Nanobody mutations against a DUF3263 domain-containing protein, one trial at a time

Target, a DUF3263 domain-containing protein from Actinoalloteichus: MTTAWPPDDPEEQVAAVRFATSWWRYPGSLEQAARERYGVTGARFWQGINSLITERHVMAALPNECNRLLRLRDRRRVARTRRRGGYRDCG

Starting nanobody, with both chains numbered sequentially as shown: QVQLVESGGGLVQAGGSLKVSCAASGRITSDDDYAWFRQAPGKEREFVSGISWDGSTKYADSVKGRFTISRDNTKNTVSLQMDSLKPEDTAVYYCAAMVILVGDDGLLRSEIYWGQGTQVTVSS

In silico complex, binder last:
Amino acid sequence: MTTAWPPDDPEEQVAAVRFATSWWRYPGSLEQAARERYGVTGARFWQGINSLITERHVMAALPNECNRLLRLRDRRRVARTRRRGGYRDCG
Amino acid sequence: QVQLVESGGGLVQAGGSLKVSCAASGRITSDDDYAWFRQAPGKEREFVSGISWDGSTKYADSVKGRFTISRDNTKNTVSLQMDSLKPEDTAVYYCAAMVILVGDDGLLRSEIYWGQGTQVTVSS
């Protein structure tokens, strides 16, 4: 099966975000588990997750997970110096 | 910047109880997730129990009903109460935390931090 990152399939997009929020199921590290499952580095994995949590259908499927991640991003951006970057709000 | 220090391990008879604790320092807050893992000699590290940011808990089937994970956000500690201990619970127990960070590019990233471990030995 061809694997693109982030996935093109909406159900696989939801599964990826659920994967990111269920890290303790992986005895090693989330980054190693992501490499094994999705074939990407930790940095690239999270770049995909950042784009997916702003998608309407992902938010609809995983509202608690997406809202948590967005709150952490917004709160921790305020707490630290940040550079201006491209970004779309989710929700 | 983030350190996890386990304590409370020791030697206990089968059927006994023991509580291990994990003190978190640095940037770990109540918004982060914690877990306990364990590793017996010659075996791979395995998940024991986890507690999420929203207070929800998970347990490996082998410990369900005997172990209880809890957290104290005032003291920034996570504890694992282990009851009805068996010799097969003998292992080094590791505290782990996943911290969600924001990088210089304004995007989320994660870091997983591990403690050095505390030995639990259950004699038959």

No binding measurement supports the outcomes below; they and the structures alike are computed predictions.

1. The first mutant is M98F + V102S + G106R, three mutations in the binder's CDR3. Its predicted binding is stronger than that of the parent (the best design so far, here the starting nanobody), so it becomes the new parent. Met98 rests on the target's Trp23, while Phe98 reaches both Trp23 and Trp24. Val102 lies against target Arg73 and Arg76; Ser102 keeps to Arg73 and its side chain hydrogen-bonds to that residue's backbone. Gly106 offers only a backbone hydrogen bond to target Arg77, whereas Arg106 forms a salt bridge with Asp74, although it also sits near the like-charged Arg73. The pose shifts, and binder Asp33 and Ala35 lose their contacts with Trp23. The new salt bridge plausibly helps, but the three mutations are not separated.

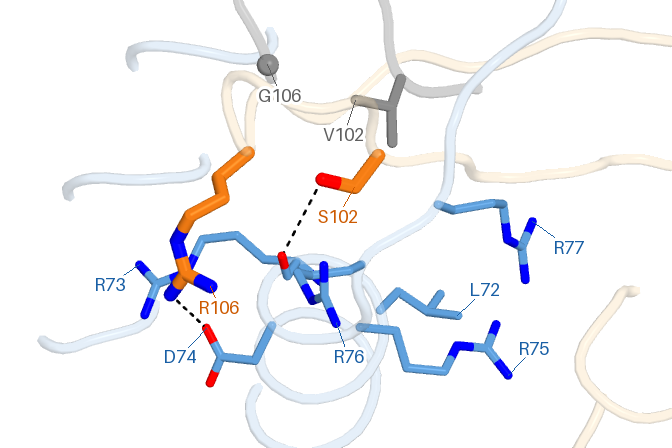
V102S and G106R near target residues Arg73, Asp74 and Arg77, with the old side chains gray, the new ones orange and the target blue. Only one of the repeated predictions is pictured each time, with dashes for its possible hydrogen bonds; the text goes by what most predictions agree on, which may be fewer bonds.

2. The next mutant, R27N + Y34L + L107G, changes two CDR1 positions and one in CDR3. It is expected to be a weaker binder, and the parent stays. Arg27 sits near target Arg80, a pairing of like charges; Asn27 avoids that and lies against Arg76. Position 34 has no lasting target contact before or after. Leu107 rests on target Gln47, but Gly107 only grazes Asn50 and Arg73. Elsewhere, Lys58 gains contact with Arg25, Asp31 loses its salt bridge with Arg75, and Leu108 comes away from Leu69 and Leu72. Glycine has no side chain to fill the space leucine occupied, which may be part of the cost.

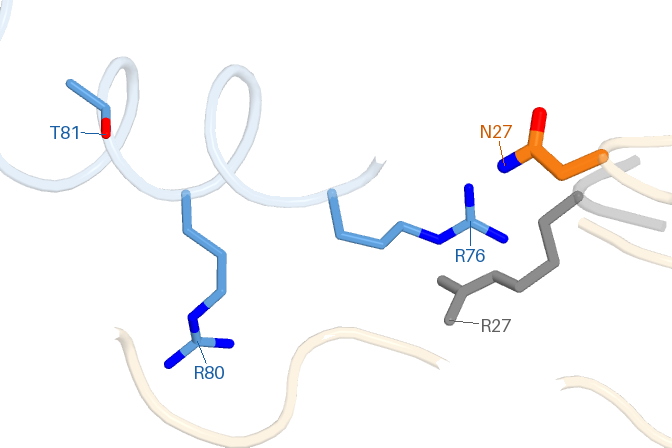
R27N near target residues Arg76 and Arg80.

3. W53K + D104N pairs a CDR2 mutation with one in CDR3. This mutant scores below the parent, which is kept. Trp53 spreads over the target's Asn64, Glu65 and Arg68. Lys53 keeps only Arg68 and comes near Arg71, which carries the same charge. Asp104 merely brushes target Arg77, while Asn104 rests on Arg80. Asp33, Ala35 and Ala96 of the binder all gain contact with Trp23, but Asp31 loses its salt bridge with Arg71 and Phe98 loses Trp24. A likely reason for the drop is that a slim, positively charged chain replaces a broad aromatic one beside arginines.

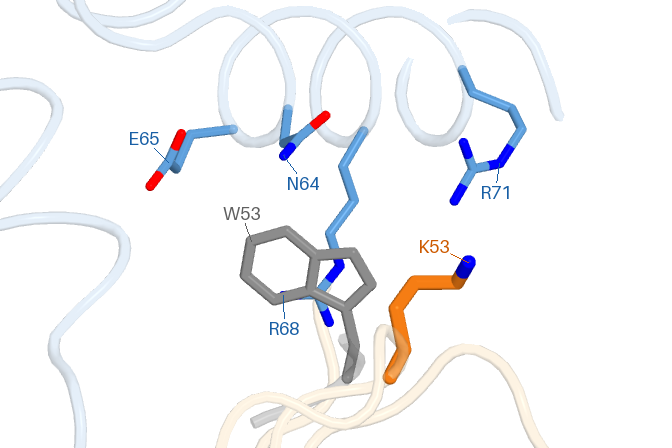
W53K near target residues Asn64, Glu65, Arg68 and Arg71.

4. R106G + R109D removes two positive charges from CDR3. Computed binding goes down, and the parent is unchanged. Arg106 holds target Asp74 in a salt bridge; Gly106 just skims Arg73 and Arg76. Position 109 has only a slight contact with target Trp46, as arginine or as aspartate. The pose shifts: Asp32 takes over the salt bridge with Arg75 that Asp31 gives up, and the backbones of Arg27 and Ile100 hydrogen-bond to Arg75. These gains do not offset the loss in the prediction, perhaps because glycine cannot replace the charged contact with Asp74.

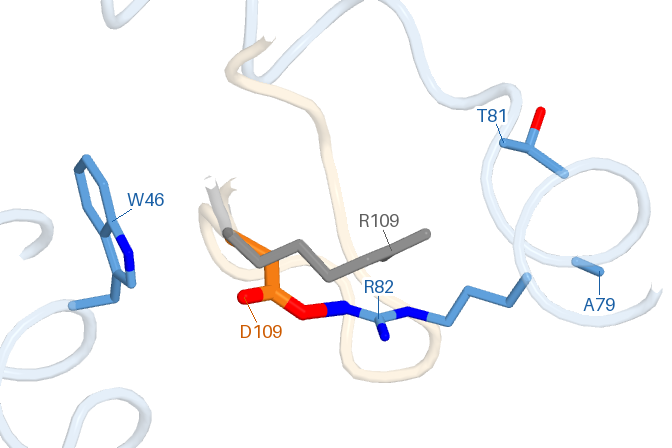
R109D near target residues Trp46, Ala79 and Arg82.

5. D33Y + S110T alters one residue in CDR1 and one in CDR3. By the score this mutant is inferior, so the parent carries on. Asp33 lies against target Trp24 and forms a salt bridge with Arg68. Tyr33 stays on both residues and its side chain hydrogen-bonds to the backbone of Thr21, but the salt bridge is gone. Ser110 touches Trp23 and Trp46; Thr110 adds Leu30 and hydrogen bonds to Glu31 through both its backbone and its side chain. Ile100 also gains Trp23, while Trp53 loses Glu65. Losing the negative charge opposite Arg68 may outweigh the added contacts.

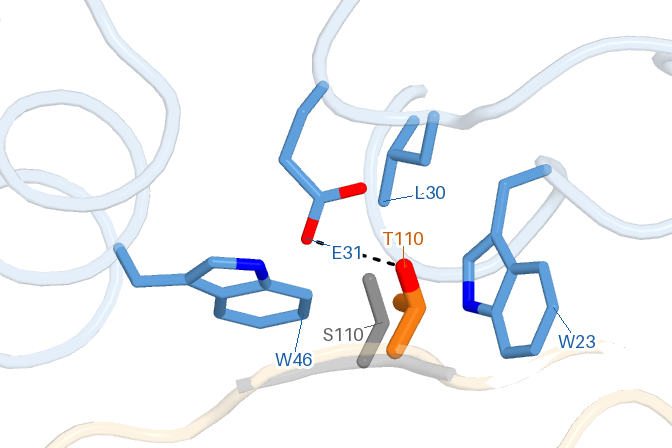
S110T near target residues Trp23, Leu30, Glu31 and Trp46.

6. S102E + R106K + S110W places three mutations in CDR3. The mutant's predicted binding is weaker, and the parent remains in place. Ser102 gives up its side-chain hydrogen bond to the backbone of target Arg73; Glu102 moves to Arg76, lying against it and bonding through its own backbone. Lys106 keeps the positive charge but loses the salt bridge with Asp74 and sits near Arg77 and Arg80. Trp110 covers more of the target than serine, touching Ala20, Thr21, Trp23, Leu30 and Trp46. In the shifted pose Asp33 and Ala35 regain Trp23, but Asp33 and Phe98 lose Trp24 and Ile100 loses Trp46. The bulk of tryptophan may displace these neighbors.

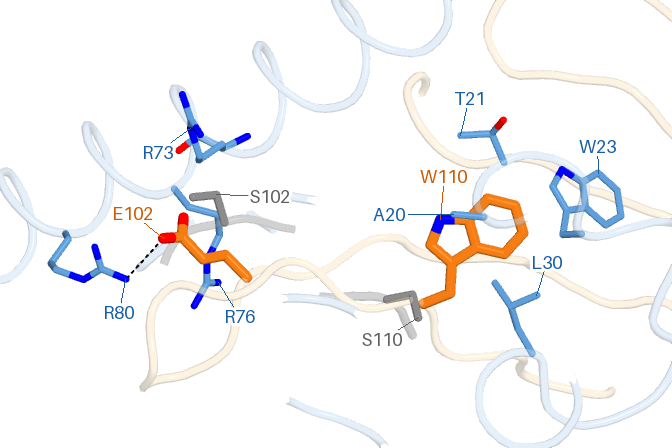
S110W and S102E near target residues Trp23, Leu30, Trp46, Arg73 and Arg76.

7. W53F + R109L + I112N touches CDR2 once and CDR3 twice. It scores below the parent, which is retained. Phe53 is still aromatic but reaches only target Arg68, without the Asn64 and Glu65 contacts of Trp53. Leu109 rests on Ala79, where Arg109 had only brushed Trp46. Ile112 lies against target Trp23; Asn112 leaves it for faint contacts with Gly28, Ser29 and Leu30. Leu101 gains Ala79 and Arg106 gains Arg73. The smaller ring at 53 and the polar side chain at 112 both plausibly cost binding, though the trial cannot divide the blame.

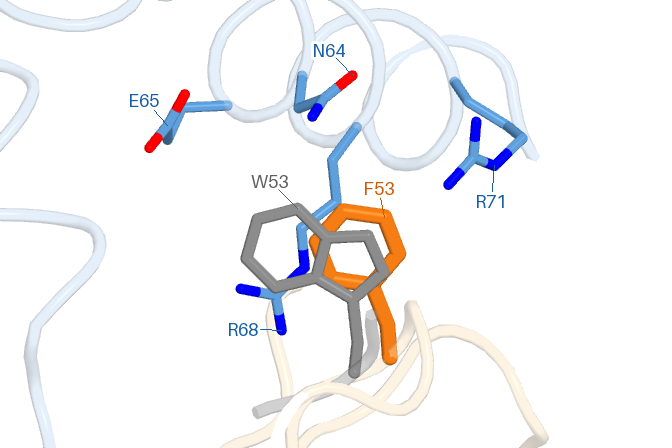
W53F near target residues Asn64, Glu65 and Arg68.

8. I51V + D104F + L108V combines one CDR2 mutation with two in CDR3. The model expects a weaker binder, and the parent is not replaced. Ile51 has a slight contact with target Trp24 that Val51 lacks. Phe104 rests on Arg80, whereas Asp104 only brushes Arg77. Leu108 lies across Trp46, Leu69, Leu72 and Arg73; Val108 keeps Trp46 and Arg73, gains Asn50 with a backbone hydrogen bond, and loses both leucines. With the pose shifted, Asp33 and Ala35 gain Trp23, Asp33 and Phe98 lose Trp24, and Ile100 loses Trp46. Valine is smaller than leucine, which may explain the thinner hydrophobic contact.

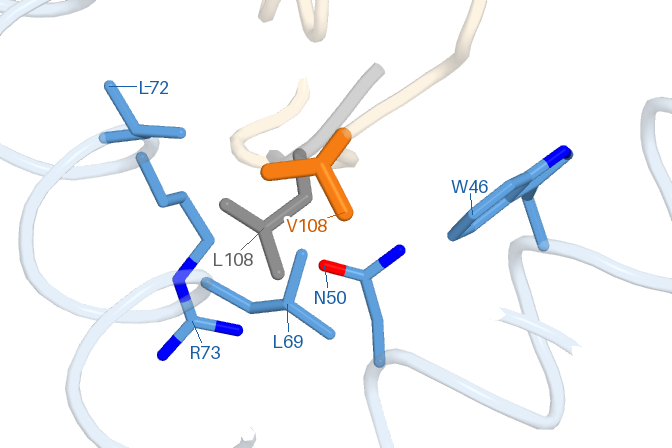
L108V near target residues Trp46, Asn50, Leu69 and Leu72.

9. I100Y + R109D + Y113D makes three changes in CDR3. Here computed binding goes down by a large margin, so the parent stands. In the parent, Ile100 sits among target residues Trp46, Leu69 and Leu72, Arg109 grazes Trp46, and Tyr113 has no lasting contact. The mutant's placement on the target is too uncertain for its new contacts to be read. Tyrosine is larger and more polar than isoleucine, so it may fit the hydrophobic site poorly, but the two new aspartates could matter as well.

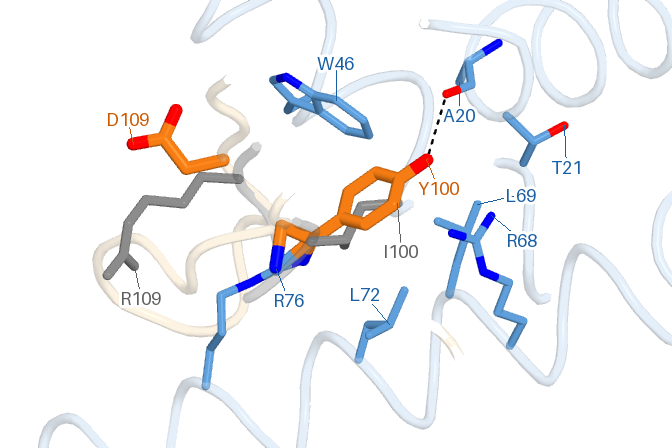
I100Y and R109D near target residues Trp46, Leu69 and Leu72.

10. D104P + R106G changes two nearby CDR3 positions. The mutant is inferior by the score, and the parent is carried forward. Asp104 has only a passing contact with target Arg77, and Pro104 has none that lasts. Gly106 brushes Arg73 and no longer has the salt bridge that Arg106 makes with Asp74. Ser110 gains a hydrogen bond to Glu31. As with the earlier glycine at this position, the missing charged contact is a reasonable explanation, but the proline may contribute.

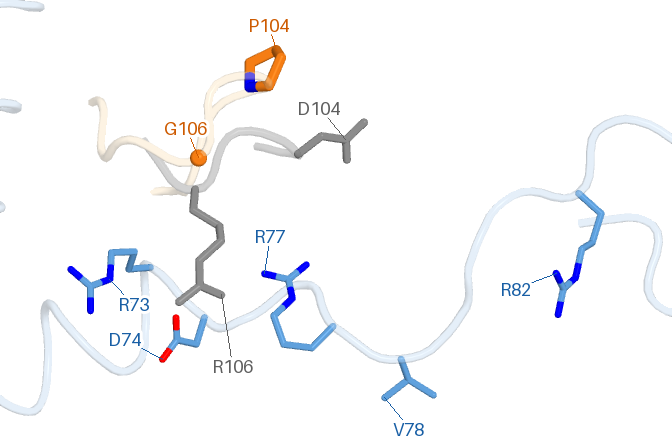
D104P and R106G near target residues Arg73, Asp74 and Arg77.

11. L101I + S102L mutates two adjacent CDR3 residues. Predicted binding is far weaker, leaving the parent as it was. Leu101 rests on target Arg77, while Ile101 only skims Arg75. Ser102 hydrogen-bonds through its side chain to the backbone of Arg73; Leu102 keeps just a faint touch there. The pose shifts, Ile100 gains a backbone hydrogen bond to Arg75, Asp31 loses its salt bridge with that arginine, and Leu108 loses Leu72. Leucine cannot form the side-chain hydrogen bond that serine does, which probably accounts for some of the drop.

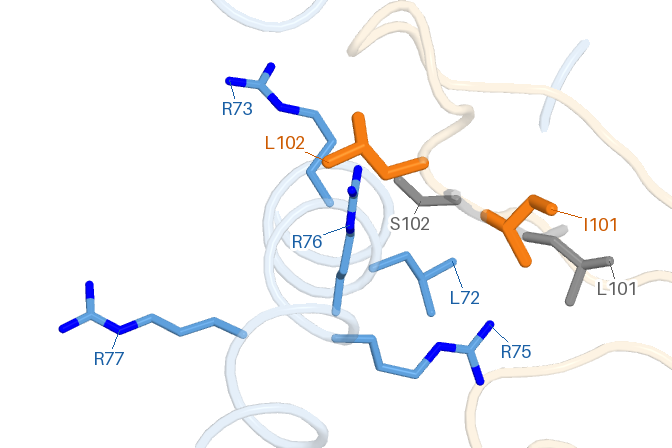
S102L and L101I near target residues Arg73, Arg75 and Arg77.

12. D33L + W53E + I112L spans CDR1, CDR2 and CDR3. It is expected to be a weaker binder than the parent, which stays. Leu33 still touches target Arg68 but has no salt bridge with it, and loses Trp24. Glu53 also keeps Arg68 while giving up Asn64 and Glu65. Leu112 trades Ile112's contact with Trp23 for slight ones with Pro27 and Gly28. In the shifted pose, Arg106 lies against the like-charged Arg77, and the backbone of Ser110 hydrogen-bonds to Glu31. Losing the charge at 33 and the broad ring at 53 together plausibly weakens the hold around Arg68.

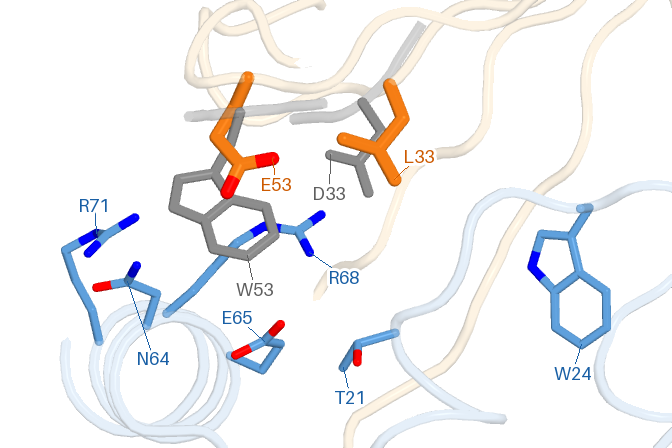
W53E and D33L near target residues Trp24, Asn64, Glu65 and Arg68.

13. G103S + R109P makes two substitutions in CDR3. The mutant scores about level with the parent, and the parent is kept. Gly103 brushes target Arg77, and Ser103 brushes Val78 instead. Pro109 rests on Glu31 and Ala43, replacing Arg109's slight contact with Trp46. The pose shifts: the side chain of Arg27 hydrogen-bonds to the backbone of Arg76, Asp31 lies against Arg68, and Ser102 moves its hydrogen bond from the backbone of Arg73 to that of Leu72. Phe47 loses Trp24 and Ile100 loses Leu69. Gains and losses may simply balance.

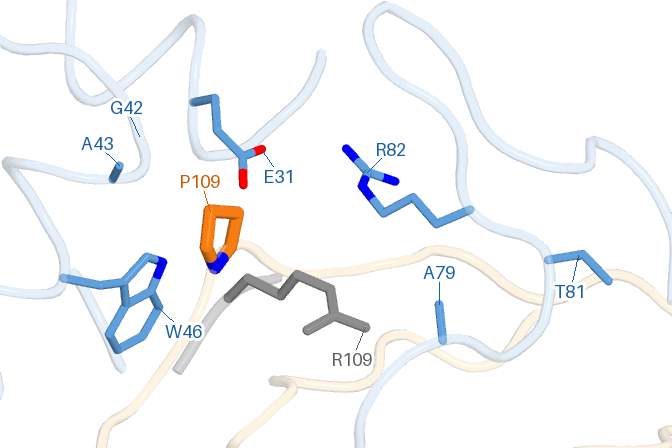
R109P near target residues Glu31, Ala43 and Trp46.

14. I28Q + L101Y joins a CDR1 mutation to one in CDR3. This mutant scores above the parent and takes its place. Neither Ile28 nor Gln28 has a lasting target contact. Leu101 rests on target Arg77, yet Tyr101 makes no steady contact at all. The pose shifts, and Arg27 comes near the like-charged Arg75. None of this explains the gain, and the two mutations cannot be told apart.

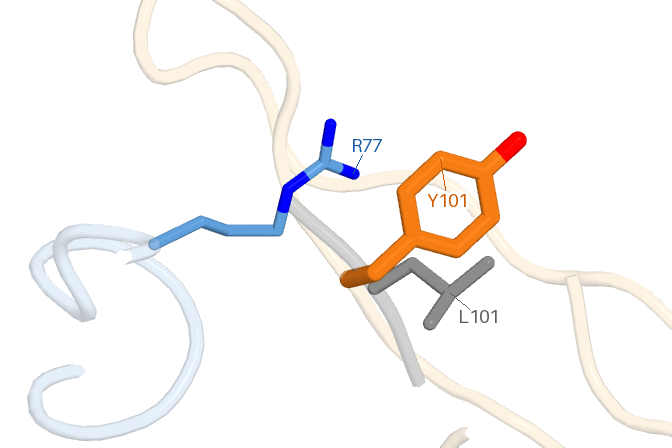
L101Y near target residue Arg77.

15. R109D + E111K swaps the charges at two CDR3 positions of the new parent. Computed binding goes down, so that parent remains. Asp109, like Arg109, has only a slight contact with target Trp46. Glu111 brushes Trp23, and Lys111 has no lasting contact. Phe37 in the framework gains Trp24 and Pro27, while Ser52 loses Trp24 and Ser110 loses Leu30. These small exchanges do not clearly explain the result.

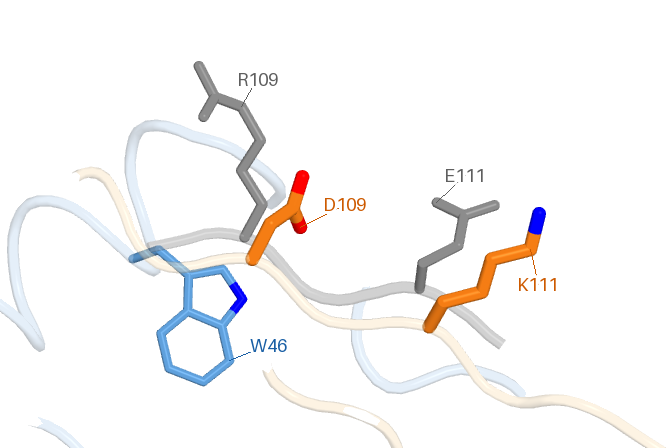
R109D and E111K near target residue Trp46.

16. V99I + D104S + R109D is another set of three CDR3 mutations. By the score the mutant is inferior, and the parent holds its place. Val99 brushes target Trp23; Ile99 does not. Asp104 has no steady contact in this parent, and Ser104 only grazes Arg77. Asp109 again keeps the faint touch on Trp46, while Ser110 loses Leu30. The contacts barely change, so the cause stays open.

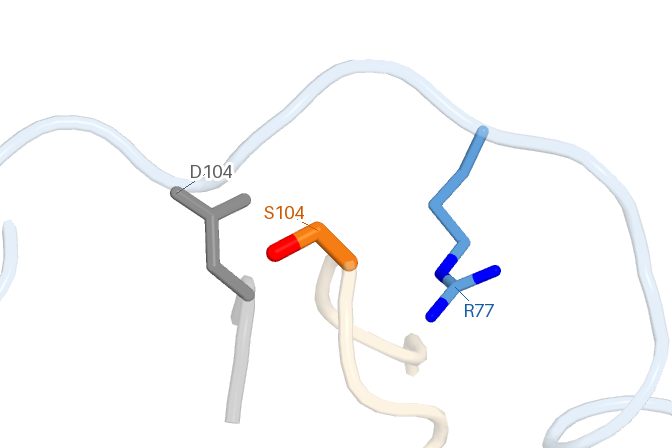
D104S near target residue Arg77.

17. Q28T + D104S + R109D mutates CDR1 once and CDR3 twice. Predicted binding is much weaker, and the parent is unchanged. Positions 28 and 104 lack steady target contacts before and after. Asp109 now sits near target Glu31, which carries the same negative charge. In the shifted pose Arg27 moves away from Arg75, Ser52 loses Trp24 and Ser110 loses Leu30. Repulsion between Asp109 and Glu31 may contribute, but it is unlikely to be proven by a mutant with three changes.

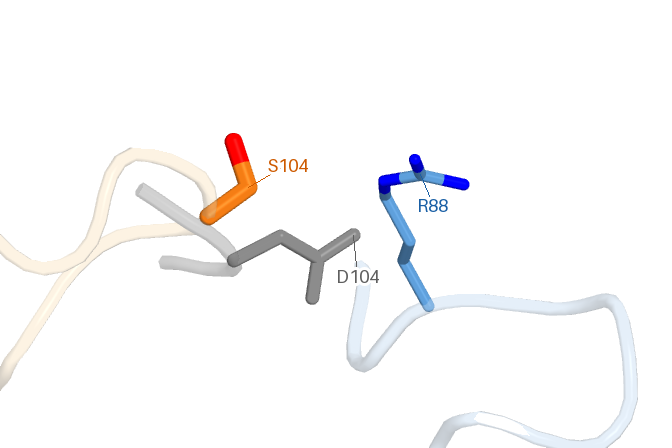
D104S with target residue Arg88, the old binder laid onto the new pose.

18. D33T + S110W changes one residue in CDR1 and one in CDR3. The mutant is expected to be a far weaker binder, so the parent is retained. Asp33 lies against target Trp24 and holds Arg68 in a salt bridge; Thr33 touches Trp23 instead, with no salt bridge. Ser110 contacts Trp23, Leu30 and Trp46 and hydrogen-bonds to Trp46. Trp110 keeps Leu30 and Trp46 and adds Ser29 and Glu31, but loses Trp23 and the hydrogen bond. Phe37 gains Pro27, and Ser52 loses Trp24. The lost charge at 33 and the added bulk at 110 are both plausible causes.

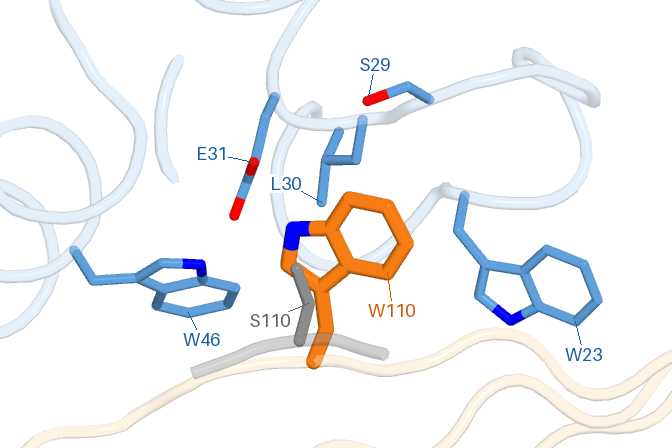
S110W near target residues Trp23, Leu30, Glu31 and Trp46.

The best design overall is the starting nanobody with M98F, V102S, G106R, I28Q and L101Y, and its predicted binding is far stronger than the start's. Its modelled interface is held with moderate confidence.

Final nanobody: QVQLVESGGGLVQAGGSLKVSCAASGRQTSDDDYAWFRQAPGKEREFVSGISWDGSTKYADSVKGRFTISRDNTKNTVSLQMDSLKPEDTAVYYCAAFVIYSGDDRLLRSEIYWGQGTQVTVSS

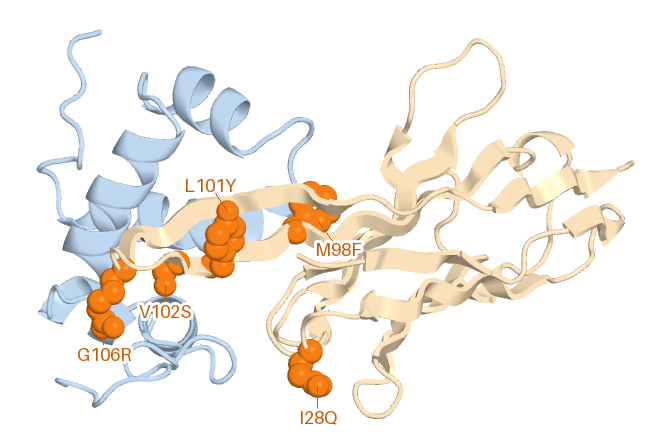
The whole final complex, with the target pale blue, the binder pale orange and the side chains that differ from the start shown as orange spheres.

What this target wants, according to the predictions, is a binder that combines negative charge with broad hydrophobic contact. The target's site is rich in arginine and has exposed tryptophans and leucines. Asp33 answers Arg68, and tyrosine, leucine and threonine there all lose the salt bridge and score lower, each alongside other mutations. Asp31, never mutated here, pairs with Arg71 and Arg75.

Position 53 favors the full width of tryptophan: lysine, phenylalanine and glutamate all keep Arg68 but lose Asn64 and Glu65. The hydrophobic core of the contact comes from Phe98, Ile100, Leu108 and Ile112, which meet Trp23, Trp24, Trp46, Leu69 and Leu72. Smaller, more polar or reshaped side chains at 100, 108 and 112 appear only in weaker-scoring mutants.

Position 102 favors a small side chain that can hydrogen-bond, since glutamate and leucine both lose the bond to Arg73's backbone. Position 106 favors arginine, which reaches Asp74; glycine and lysine do not keep that salt bridge. Serine suits 110 better than threonine or tryptophan in these predictions, even where the larger residues add contacts.

Aspartate at 109 is best avoided, as every mutant carrying it scores lower, though proline there comes out about even in its pair. Replacements of Asp104 also score lower each time, without a clear structural reason. Because every trial joins several mutations, these remain preferences rather than proven single effects, and the benefit of the Gln28 and Tyr101 pair is still unexplained.